# Side-chain replacements in an antibody Fv against an Agaricomycetes nucleic acid-binding protein

The target, a nucleic acid-binding protein from Agaricomycetes: MPPMILQGIVTKSGFMRKTATVTVTRWVVHKITGKRIQRSRKFLVHDEQNKLRQDDLITIQNCPPVSAKKRFTLKHILKSPFAERELSRARFAEGNATPSTSASSGAQAA

The starting Fv, with heavy (HC) and light (LC) chains each numbered sequentially: VH: QVQLVQSGAEVKKPGSSVKVSCKASGGTSIFYQIHWVRQAPGQGLEWIGRIVPWVDLINYNQKFKGRATITADKSTSTAYMELSSLRSEDTAVYYCARIDLLSGPPGEYWGQGTLVTVSS VL: QIQLTQSPSSLSASVGDRVTITCSASSSVRPMYWYQQKPGKAPKAWIYYADLLDSGVPSRFSGSGSGTDYTLTISSLQPEDFATYYCQQRDSYPWTFGGGTKVEIK

Folding the sequences together gives this model.
Amino acid sequence: MPPMILQGIVTKSGFMRKTATVTVTRWVVHKITGKRIQRSRKFLVHDEQNKLRQDDLITIQNCPPVSAKKRFTLKHILKSPFAERELSRARFAEGNATPSTSASSGAQAA
Amino acid sequence: QVQLVQSGAEVKKPGSSVKVSCKASGGTSIFYQIHWVRQAPGQGLEWIGRIVPWVDLINYNQKFKGRATITADKSTSTAYMELSSLRSEDTAVYYCARIDLLSGPPGEYWGQGTLVTVSS
Amino acid sequence: QIQLTQSPSSLSASVGDRVTITCSASSSVRPMYWYQQKPGKAPKAWIYYADLLDSGVPSRFSGSGSGTDYTLTISSLQPEDFATYYCQQRDSYPWTFGGGTKVEIK
């Protein structure tokens, strides 16, 4: 069975070690009206390295239960106000520009 | 290209409330935030709060907690900021700003501003 | 909340001058942003992540700094650069702005 991968935003972090609350929003078809509507769900997500902060845009993947309520884990950080800044500053801090720039410097274009 | 259009200027009496609207056009992503910032005449910028309309996430500057209410109507792409118990020091231009999380940097757009004048 | 102190509050300079504006935070911040604002207009995003120029910002502008101390530099001032510049932190809520630096023609 292929893993379920969802995209969402971190809405709460820091309340519990290795855990973040992630809100996922999807378009669904309303059973009765047939109209497309937005539905949101909150998931407890395992963050092994405690690197998620509120406002991070991420993908999560279902996993074997880490605890009774944690059935998802962090897969990728798509955009982070904090981690993207940290990586950019580490590369260019004190004049240390490195050549593998197209991905990280090009990522700011996306 | 996203454009933000705010409601028109308002003149209010002390103790009343004002509700400023901010309508977006041209946006294609649901992954955005709406921020509210004000600027008193001749003064700097002051952050009021923000909403992430597609989730239940709202943050207020403590200075305005209890007086400011930020809401959004996703069906009309319109955000609102209501400020109650108005005082003369609330006289300012009120701006909305939209940050698109998946756009290239910066995916940031500002409304034209709404002058709110509080006078007796 | 994190306080940002800009210096100077205003300055007069001639076209062609090198201009440096500083922003000092009460505690370490990441990221720092810069805005340009002209009279009667909304602020424009100018520099993000301390040192990355917004699209369309001339290369004579640069940003630098880390921790508590950040700068915005204009290498050769042009007539269109006369405006007020604000720093802003997004490291923690509430977001806060510096007091602004007005750049005027001498």
């Amino acid at each position: 069975m292929p893993p379920m991968i969802l995209q969402g935003i971190v809405t709460k972090s820091g309340f519990m070690r290795k855990t973040a609350t992630v809100t996922v929003t999807r378009w669904v078809v309303h059973k009765i009206t047939g109209k497309r509507i937005q539905r949101s769900r909150k998931f407890l997500v395992h963050d092994e390295q405690n690197k998620l902060r509120q406002d991070d845009l991420i993908t999560i993947q279902n996993c074997p239960p880490v605890s009774a309520k944690k059935r998802f884990t962090l897969k990728h950080i798509l955009k982070s106000p904090f981690a993207e800044r940290e990586l950019s500053r580490a590369r260019f801090a004190e004049g240390n520009a490195t050549p593998s720039t197209s991905a990280s410097s090009g990522a700011q274009a996306a | 290209q996203v454009q933000l259009v705010q409601s028109g200027a308002e003149v209010k009496k002390p103790g009343s409330s004002v509700k400023v609207s901010c309508k977006a056009s041209g946006g294609t992503s649901i992954f955005y935030q709406i921020h509210w910032v004000r600027q008193a005449p001749g003064q700097g910028l002051e952050w009021i709060g923000r909403i992430v309309p597609w989730v239940d996430l709202i943050n207020y500057n403590q200075k305005f907690k209890g007086r400011a209410t930020i809401t959004a109507d996703k069906s009309t792409s319109t955000a609102y900021m209501e400020l109650s118990s108005l005082r003369s020091e609330d006289t300012a231009v009120y701006y909305c700003a939209r940050i698109d999380l998946l756009s290239g940097p910066p995916g940031e757009y500002w409304g034209q501003g709404t002058l709110v004048t509080v006078s007796s | 909340q994190i306080q940002l102190t800009q210096s100077p509050s205003s300055l007069s300079a001639s076209v062609g001058d090198r201009v440096t504006i500083t922003c000092s935070a009460s505690s370490s911040v990441r990221p720092m942003y810069w805005y340009q604002q002209k009279p009667g207009k909304a602020p424009k995003a100018w520099i993000y992540y301390a040192d990355l120029l917004d699209s369309g910002v001339p290369s004579r502008f640069s940003g630098s700094g880390s921790g508590t101390d950040y700068t915005l530099t204009i290498s050769s001032l042009q007539p269109e650069d006369f405006a007020t510049y604000y720093c802003q932190q997004r490291d923690s809520y509430p977001w806060t702005f510096g007091g602004g630096t007005k750049v005027e023609i001498k």

None of these binders was made or assayed; all structures and binding outcomes are computed predictions.

## 1. LC R30Q

The first candidate put glutamine in place of LC Arg30, a CDR-L1 residue that grazed target Phe82. Variant R30Q was predicted to behave as a compromised binder. It could not be placed reliably on the target, so no contacts explained the loss. The starting Fv remained the working design.

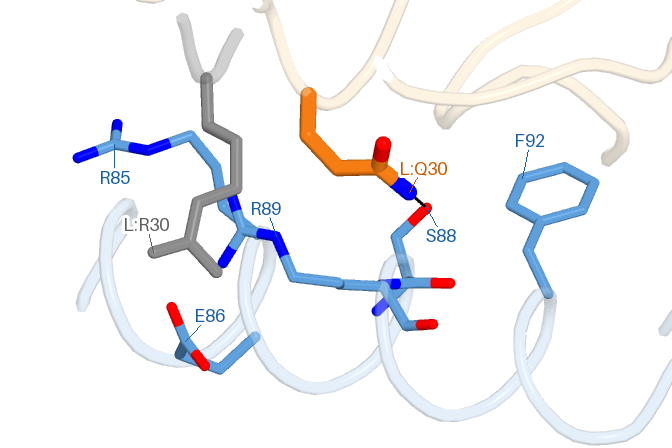
LC R30Q, with the old side chain in gray, the new one in orange, and target Arg85, Glu86, Ser88, Arg89 and Phe92 in blue. Throughout, dashed lines are the polar contacts of just the one model drawn; the description keeps to bonds found in a majority of the models.

## 2. LC R30Y

The same arginine, at the edge of target Phe82, was replaced by an aromatic tyrosine. The R30Y variant's affinity was estimated to be lower than that of the working design. Its pose was uncertain, leaving the cause open, and the replacement was dropped.

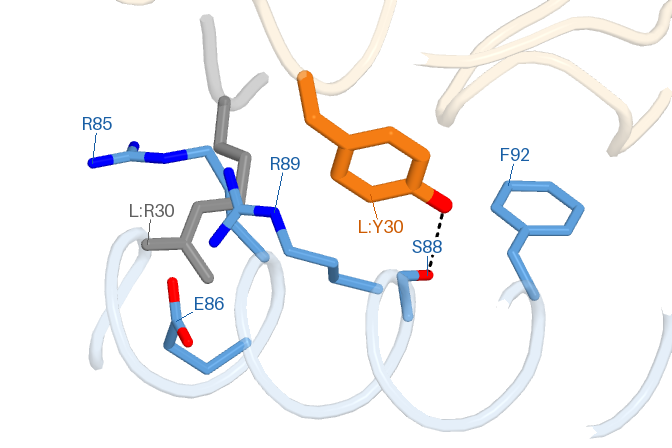
LC R30Y, shown with target Arg85, Glu86, Ser88, Arg89 and Phe92.

## 3. HC I30R

HC Ile30 in CDR-H1, which only brushed target Gln38, became a long, positively charged arginine. Against the working design, the computed outcome was negative for binding. No dependable pose emerged to show why, and isoleucine stayed.

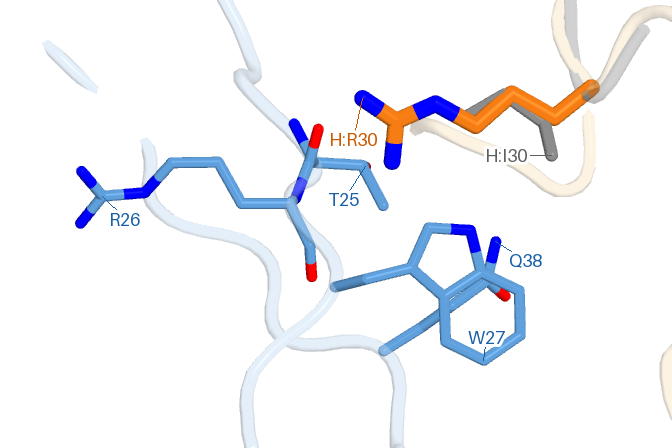
HC I30R laid onto the earlier design's pose, with target Thr25, Arg26, Trp27 and Gln38.

## 4. HC F31I

HC Phe31 in CDR-H1 rested against target Gln7 and Leu57 and was exchanged for isoleucine. Variant F31I was modelled as a poorer binder and was set aside. Its placement was unresolved, but a shorter, branched side chain may have covered this patch less well than a flat ring.

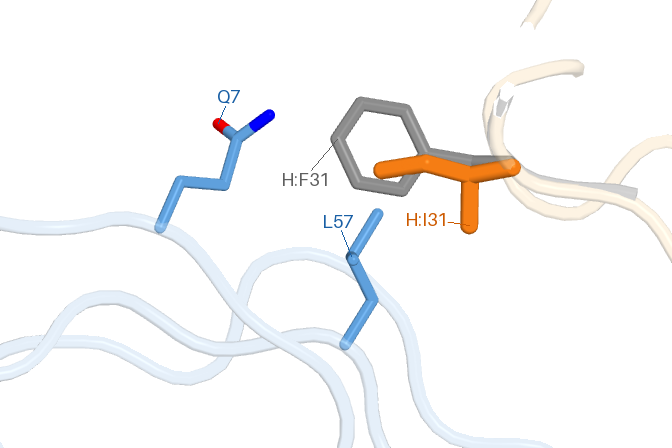
HC F31I superimposed on the earlier design's pose, with target Gln7 and Leu57.

## 5. LC Y93R

Arginine replaced LC Tyr93, a CDR-L3 residue that hydrogen-bonded to target Asp55. The variant's estimated affinity fell below that of the working design, so tyrosine was retained. Arginine can pair with aspartate in principle, but there was no trustworthy pose to support such a pairing here.

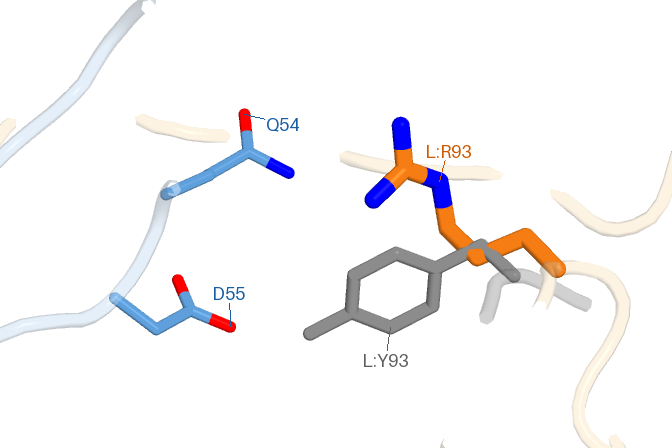
LC Y93R laid onto the earlier design's pose, with target Gln54 and Asp55.

## 6. HC W54F

HC Trp54 in CDR-H2 lay against target Ile9 and Leu57 and made a backbone hydrogen bond with target Thr25. It was reduced to phenylalanine. The computed outcome was positive for binding, and this candidate became the working design.

HC Phe54 kept those contacts and added target Gly8. The pose shifted, and HC Val55 gained packing against target Val24 and a backbone hydrogen bond with target Ser40. Hydrogen bonds from HC Lys74 to target Gln38 and from LC Asp91 to target Arg53 were lost. The smaller ring probably let CDR-H2 settle closer to the target's strands.

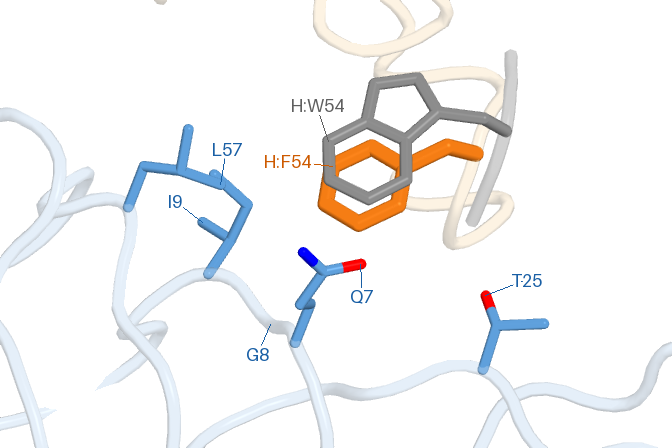
HC W54F, with the old binder laid onto the new pose beside target Gln7, Gly8, Ile9, Thr25 and Leu57.

## 7. LC W95H

LC Trp95 in CDR-L3, in marginal contact with target Asp55, was changed to histidine. Variant W95H was predicted to be a severely compromised binder and was discarded. It had no reliable pose, and so light a contact hardly explained so large a loss. The tryptophan may have supported neighbouring loops where HC and LC meet.

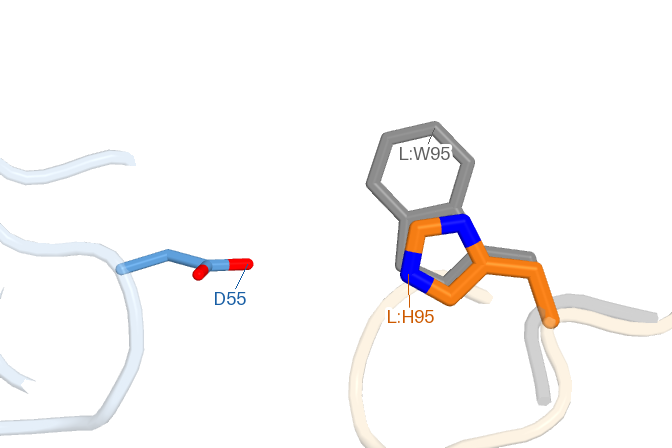
LC W95H overlaid on the earlier design's pose, with target Asp55.

## 8. LC R30V

In the working design, LC Arg30 now packed against target Phe82 and sat near the like charge of target Arg53. With valine in its place, affinity was estimated to be lower, and the replacement was not kept. The pose moved, and valine made no lasting target contact. It was perhaps too short to preserve the packing, offsetting any relief from repulsion.

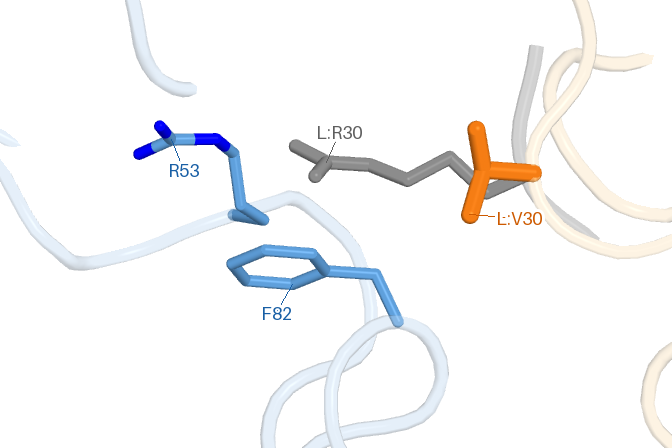
LC R30V, shown with target Arg53 and Phe82.

## 9. LC P31L

LC Pro31 in CDR-L1, which had no persistent contact with the target, was replaced by leucine. The computed result favored binding, and P31L joined HC W54F in the working design.

In a shifted pose, LC Leu31 packed against Pro81, Phe82 and Arg85 on the target's helix. This new nonpolar contact plausibly outweighed a side effect: LC Arg30 now lay close to the positive charge of target Arg85.

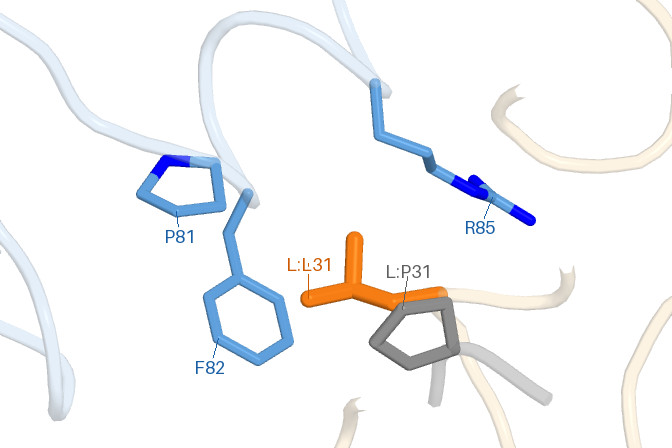
LC P31L, shown with target Pro81, Phe82 and Arg85.

## 10. LC Y49N

LC Tyr49 in CDR-L2 leaned on target Glu84 and Arg85 and was changed to asparagine. Variant Y49N was modelled as roughly equivalent to the working design and was not adopted.

Asparagine still packed against target Arg85 and made a backbone hydrogen bond with it. That arginine gained a salt bridge to LC Asp51 and was no longer near LC Arg30, but lost its packing with LC Leu31. Better electrostatics may have balanced the reduced packing.

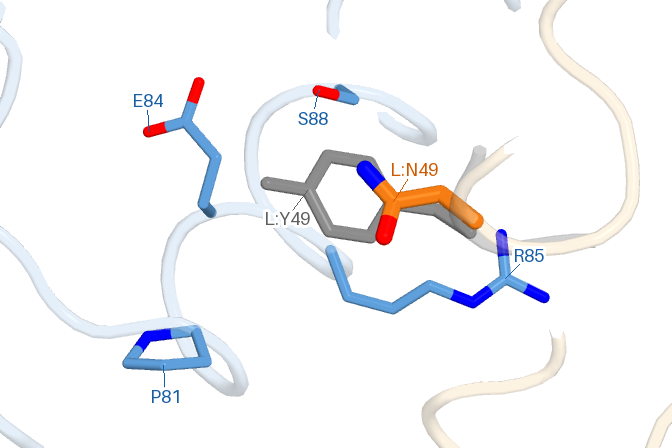
LC Y49N, shown with target Pro81, Glu84, Arg85 and Ser88.

## 11. HC F31H

Histidine replaced HC Phe31, which still lay against target Gln7 and Leu57. Estimated affinity was close to that of the working design, which kept phenylalanine. Histidine packed against target Leu57 and hydrogen-bonded to target Gln7, while LC Tyr49 picked up target Ser88. Taken with F31I, this suggested that a flat ring mattered more here than hydrophobicity alone.

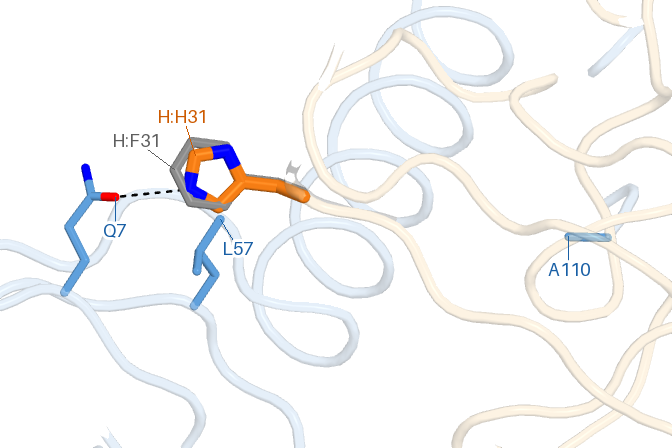
HC F31H, shown with target Gln7, Leu57 and Ala110.

## 12. HC L102G

HC Leu102 in CDR-H3 sat against target Leu57, and replacement by glycine removed its side chain. The computed outcome was negative for binding, so leucine stayed.

Glycine only skimmed target Lys79, and the pose changed. LC Tyr49 gained a backbone hydrogen bond with target Arg89, but HC Phe54 lost target Ile9 and HC Ser103 lost its backbone hydrogen bond with target Lys79. Missing nonpolar bulk and a looser loop were likely causes.

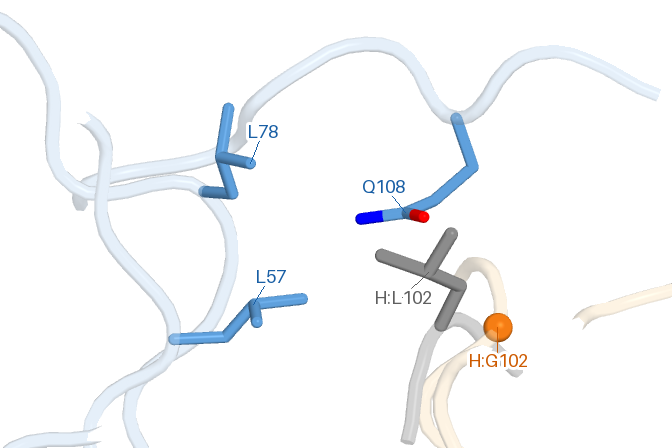
HC L102G, shown with target Leu57, Leu78 and Gln108.

## 13. LC R30I

By now LC Arg30 packed against target Phe82, made a backbone hydrogen bond with target Arg85 and formed a salt bridge with target Glu86, while lying near the positive charges of target Arg53 and Arg85. Isoleucine took its place. Variant R30I was predicted to be an improved binder and became the working design.

LC Ile30 packed against target Phe82 and Arg85. Elsewhere, HC Leu101 reached target Leu57, HC Leu102 reached target Leu78, and LC Tyr49 reached target Pro81. HC Ser103 lost its backbone hydrogen bond with target Lys79, and LC Leu31 lost target Arg85.

Isoleucine apparently removed repulsion while preserving packing. Neutrality alone seemed insufficient, since glutamine, tyrosine and valine had all fared worse. Those candidates preceded LC P31L, however, so the neighbouring leucine may also have mattered.

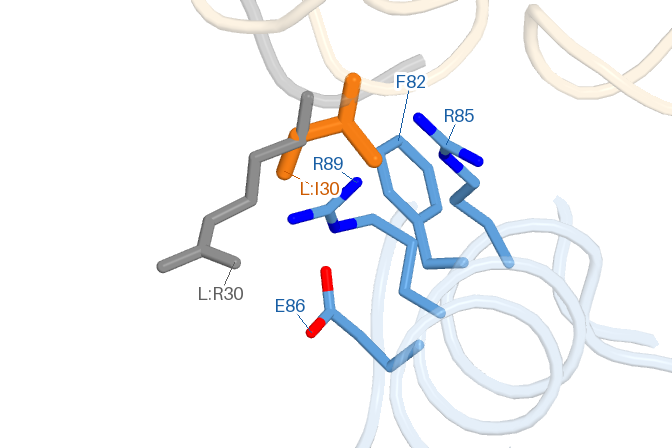
LC R30I, shown with target Phe82, Arg85, Glu86 and Arg89.

## 14. LC Y93T

Threonine replaced LC Tyr93, which packed against target Gln54 and Asp55 and hydrogen-bonded to the latter. Affinity was estimated to be lower than that of the working design, and tyrosine remained.

Threonine scarcely reached target Gln54. Packing also disappeared between HC Leu57 and target Ile9, and between HC Leu101 and target Leu57. Since neither threonine nor arginine had substituted well, the site probably favored a hydroxyl held out on a rigid ring.

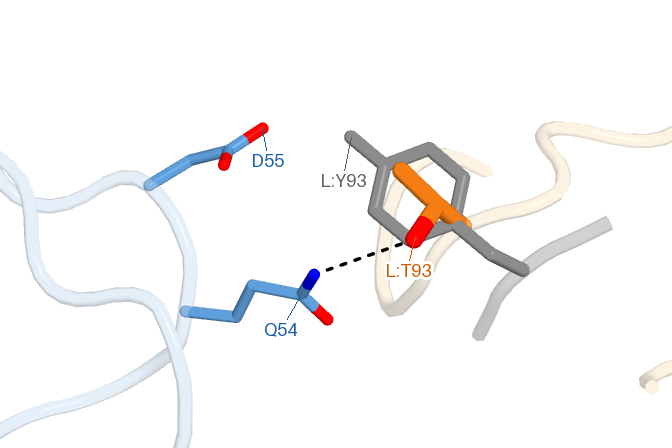
LC Y93T, shown with target Gln54 and Asp55.

## 15. LC Y48Q

Framework residue LC Tyr48, which lightly touched target Thr101, became glutamine. The computed outcome was essentially flat for binding, and the working design was unchanged.

Glutamine found no stable target partner. LC Asp51 gained packing and a hydrogen bond with target Ser88, while LC Tyr49 lost its hydrogen bond to target Glu84 and LC Asp91 lost target Phe82. These changes may have cancelled out.

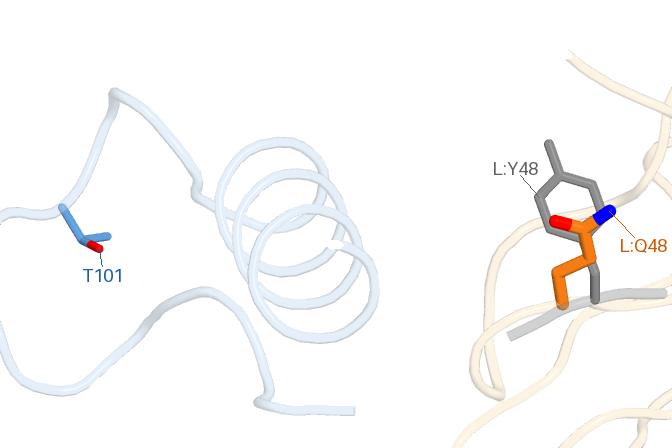
LC Y48Q, shown with target Thr101.

## 16. HC L102G

Glycine again replaced HC Leu102, which now contacted both Leu57 and Leu78 of the target. In this background, variant L102G was predicted to be a far weaker binder and was rejected.

Glycine merely grazed target Leu57 and Lys79. HC Phe54 and Leu101 both lost target Leu57, and HC Leu57 lost target Ile9. The larger penalty suggested that the leucine had become central to a broader hydrophobic cluster.

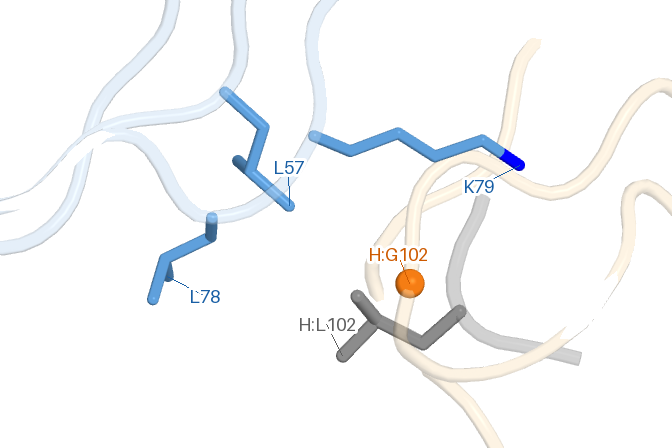
HC L102G, shown with target Leu57, Leu78 and Lys79.

## 17. HC L102F

The same HC Leu102, against target Leu57 and Leu78, was enlarged to phenylalanine. Estimated affinity was far below that of the working design, which kept leucine.

The ring packed against target Leu57 and Lys79 in a displaced pose. HC Phe31 lost target Leu57, HC Phe54 lost target Gly8, and HC Val55 lost target Val24. With glycine also disfavored, the site appeared to select for leucine's size and shape.

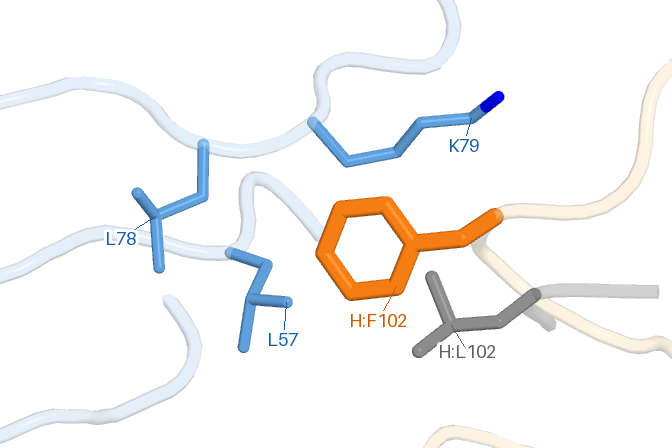
HC L102F, shown with target Leu57, Leu78 and Lys79.

## 18. LC L52V

LC Leu52 in CDR-L2, resting on Pro99 in a target loop, was shortened to valine. The computed effect on binding was about neutral, and the replacement was not carried forward. The pose shifted, valine just brushed target Ser88, and LC Leu31 regained target Arg85. The loop contact was probably minor or readily compensated.

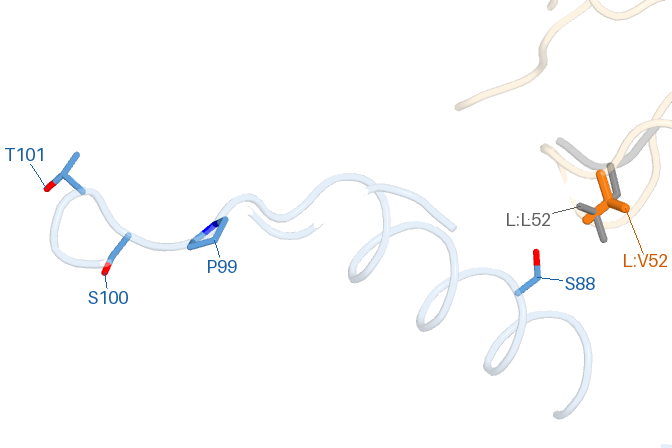
LC L52V, shown with target Ser88, Pro99, Ser100 and Thr101.

## The final design and the target's preferences

The best design combined HC W54F, LC P31L and LC R30I. It was predicted to bind far better than the starting Fv, with a confidently modelled interface.

Final sequence: VH: QVQLVQSGAEVKKPGSSVKVSCKASGGTSIFYQIHWVRQAPGQGLEWIGRIVPFVDLINYNQKFKGRATITADKSTSTAYMELSSLRSEDTAVYYCARIDLLSGPPGEYWGQGTLVTVSS VL: QIQLTQSPSSLSASVGDRVTITCSASSSVILMYWYQQKPGKAPKAWIYYADLLDSGVPSRFSGSGSGTDYTLTISSLQPEDFATYYCQQRDSYPWTFGGGTKVEIK

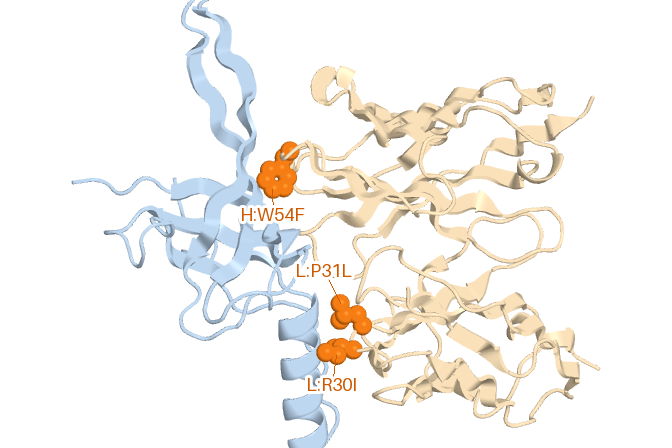
The final complex, with the target in pale blue, the binder in pale orange, and side chains that differ from the start as orange spheres.

On the target's strands, around Ile9, Leu57 and Leu78, the predictions favored closely fitted side chains: phenylalanine over tryptophan at HC 54, leucine at HC 102, and a flat ring, phenylalanine or histidine, at HC 31. HC Val52, Val55, Leu57 and Leu101 completed this nonpolar surface.

Along the target's helix, at Pro81, Phe82 and Arg85, they favored isoleucine at LC 30 together with leucine at LC 31. Near target Asp55, which formed a salt bridge with HC Arg50, they favored keeping LC Tyr93 and Trp95. LC 48, 49 and 52 each tolerated the one replacement tried.

The predictions argued against glycine or phenylalanine at HC 102 and histidine at LC 95 above all. They also disfavored giving up the ring at HC 31 or LC 93, introducing arginine at HC 30, and keeping arginine at LC 30 once it lay beside both Arg53 and Arg85 of the target.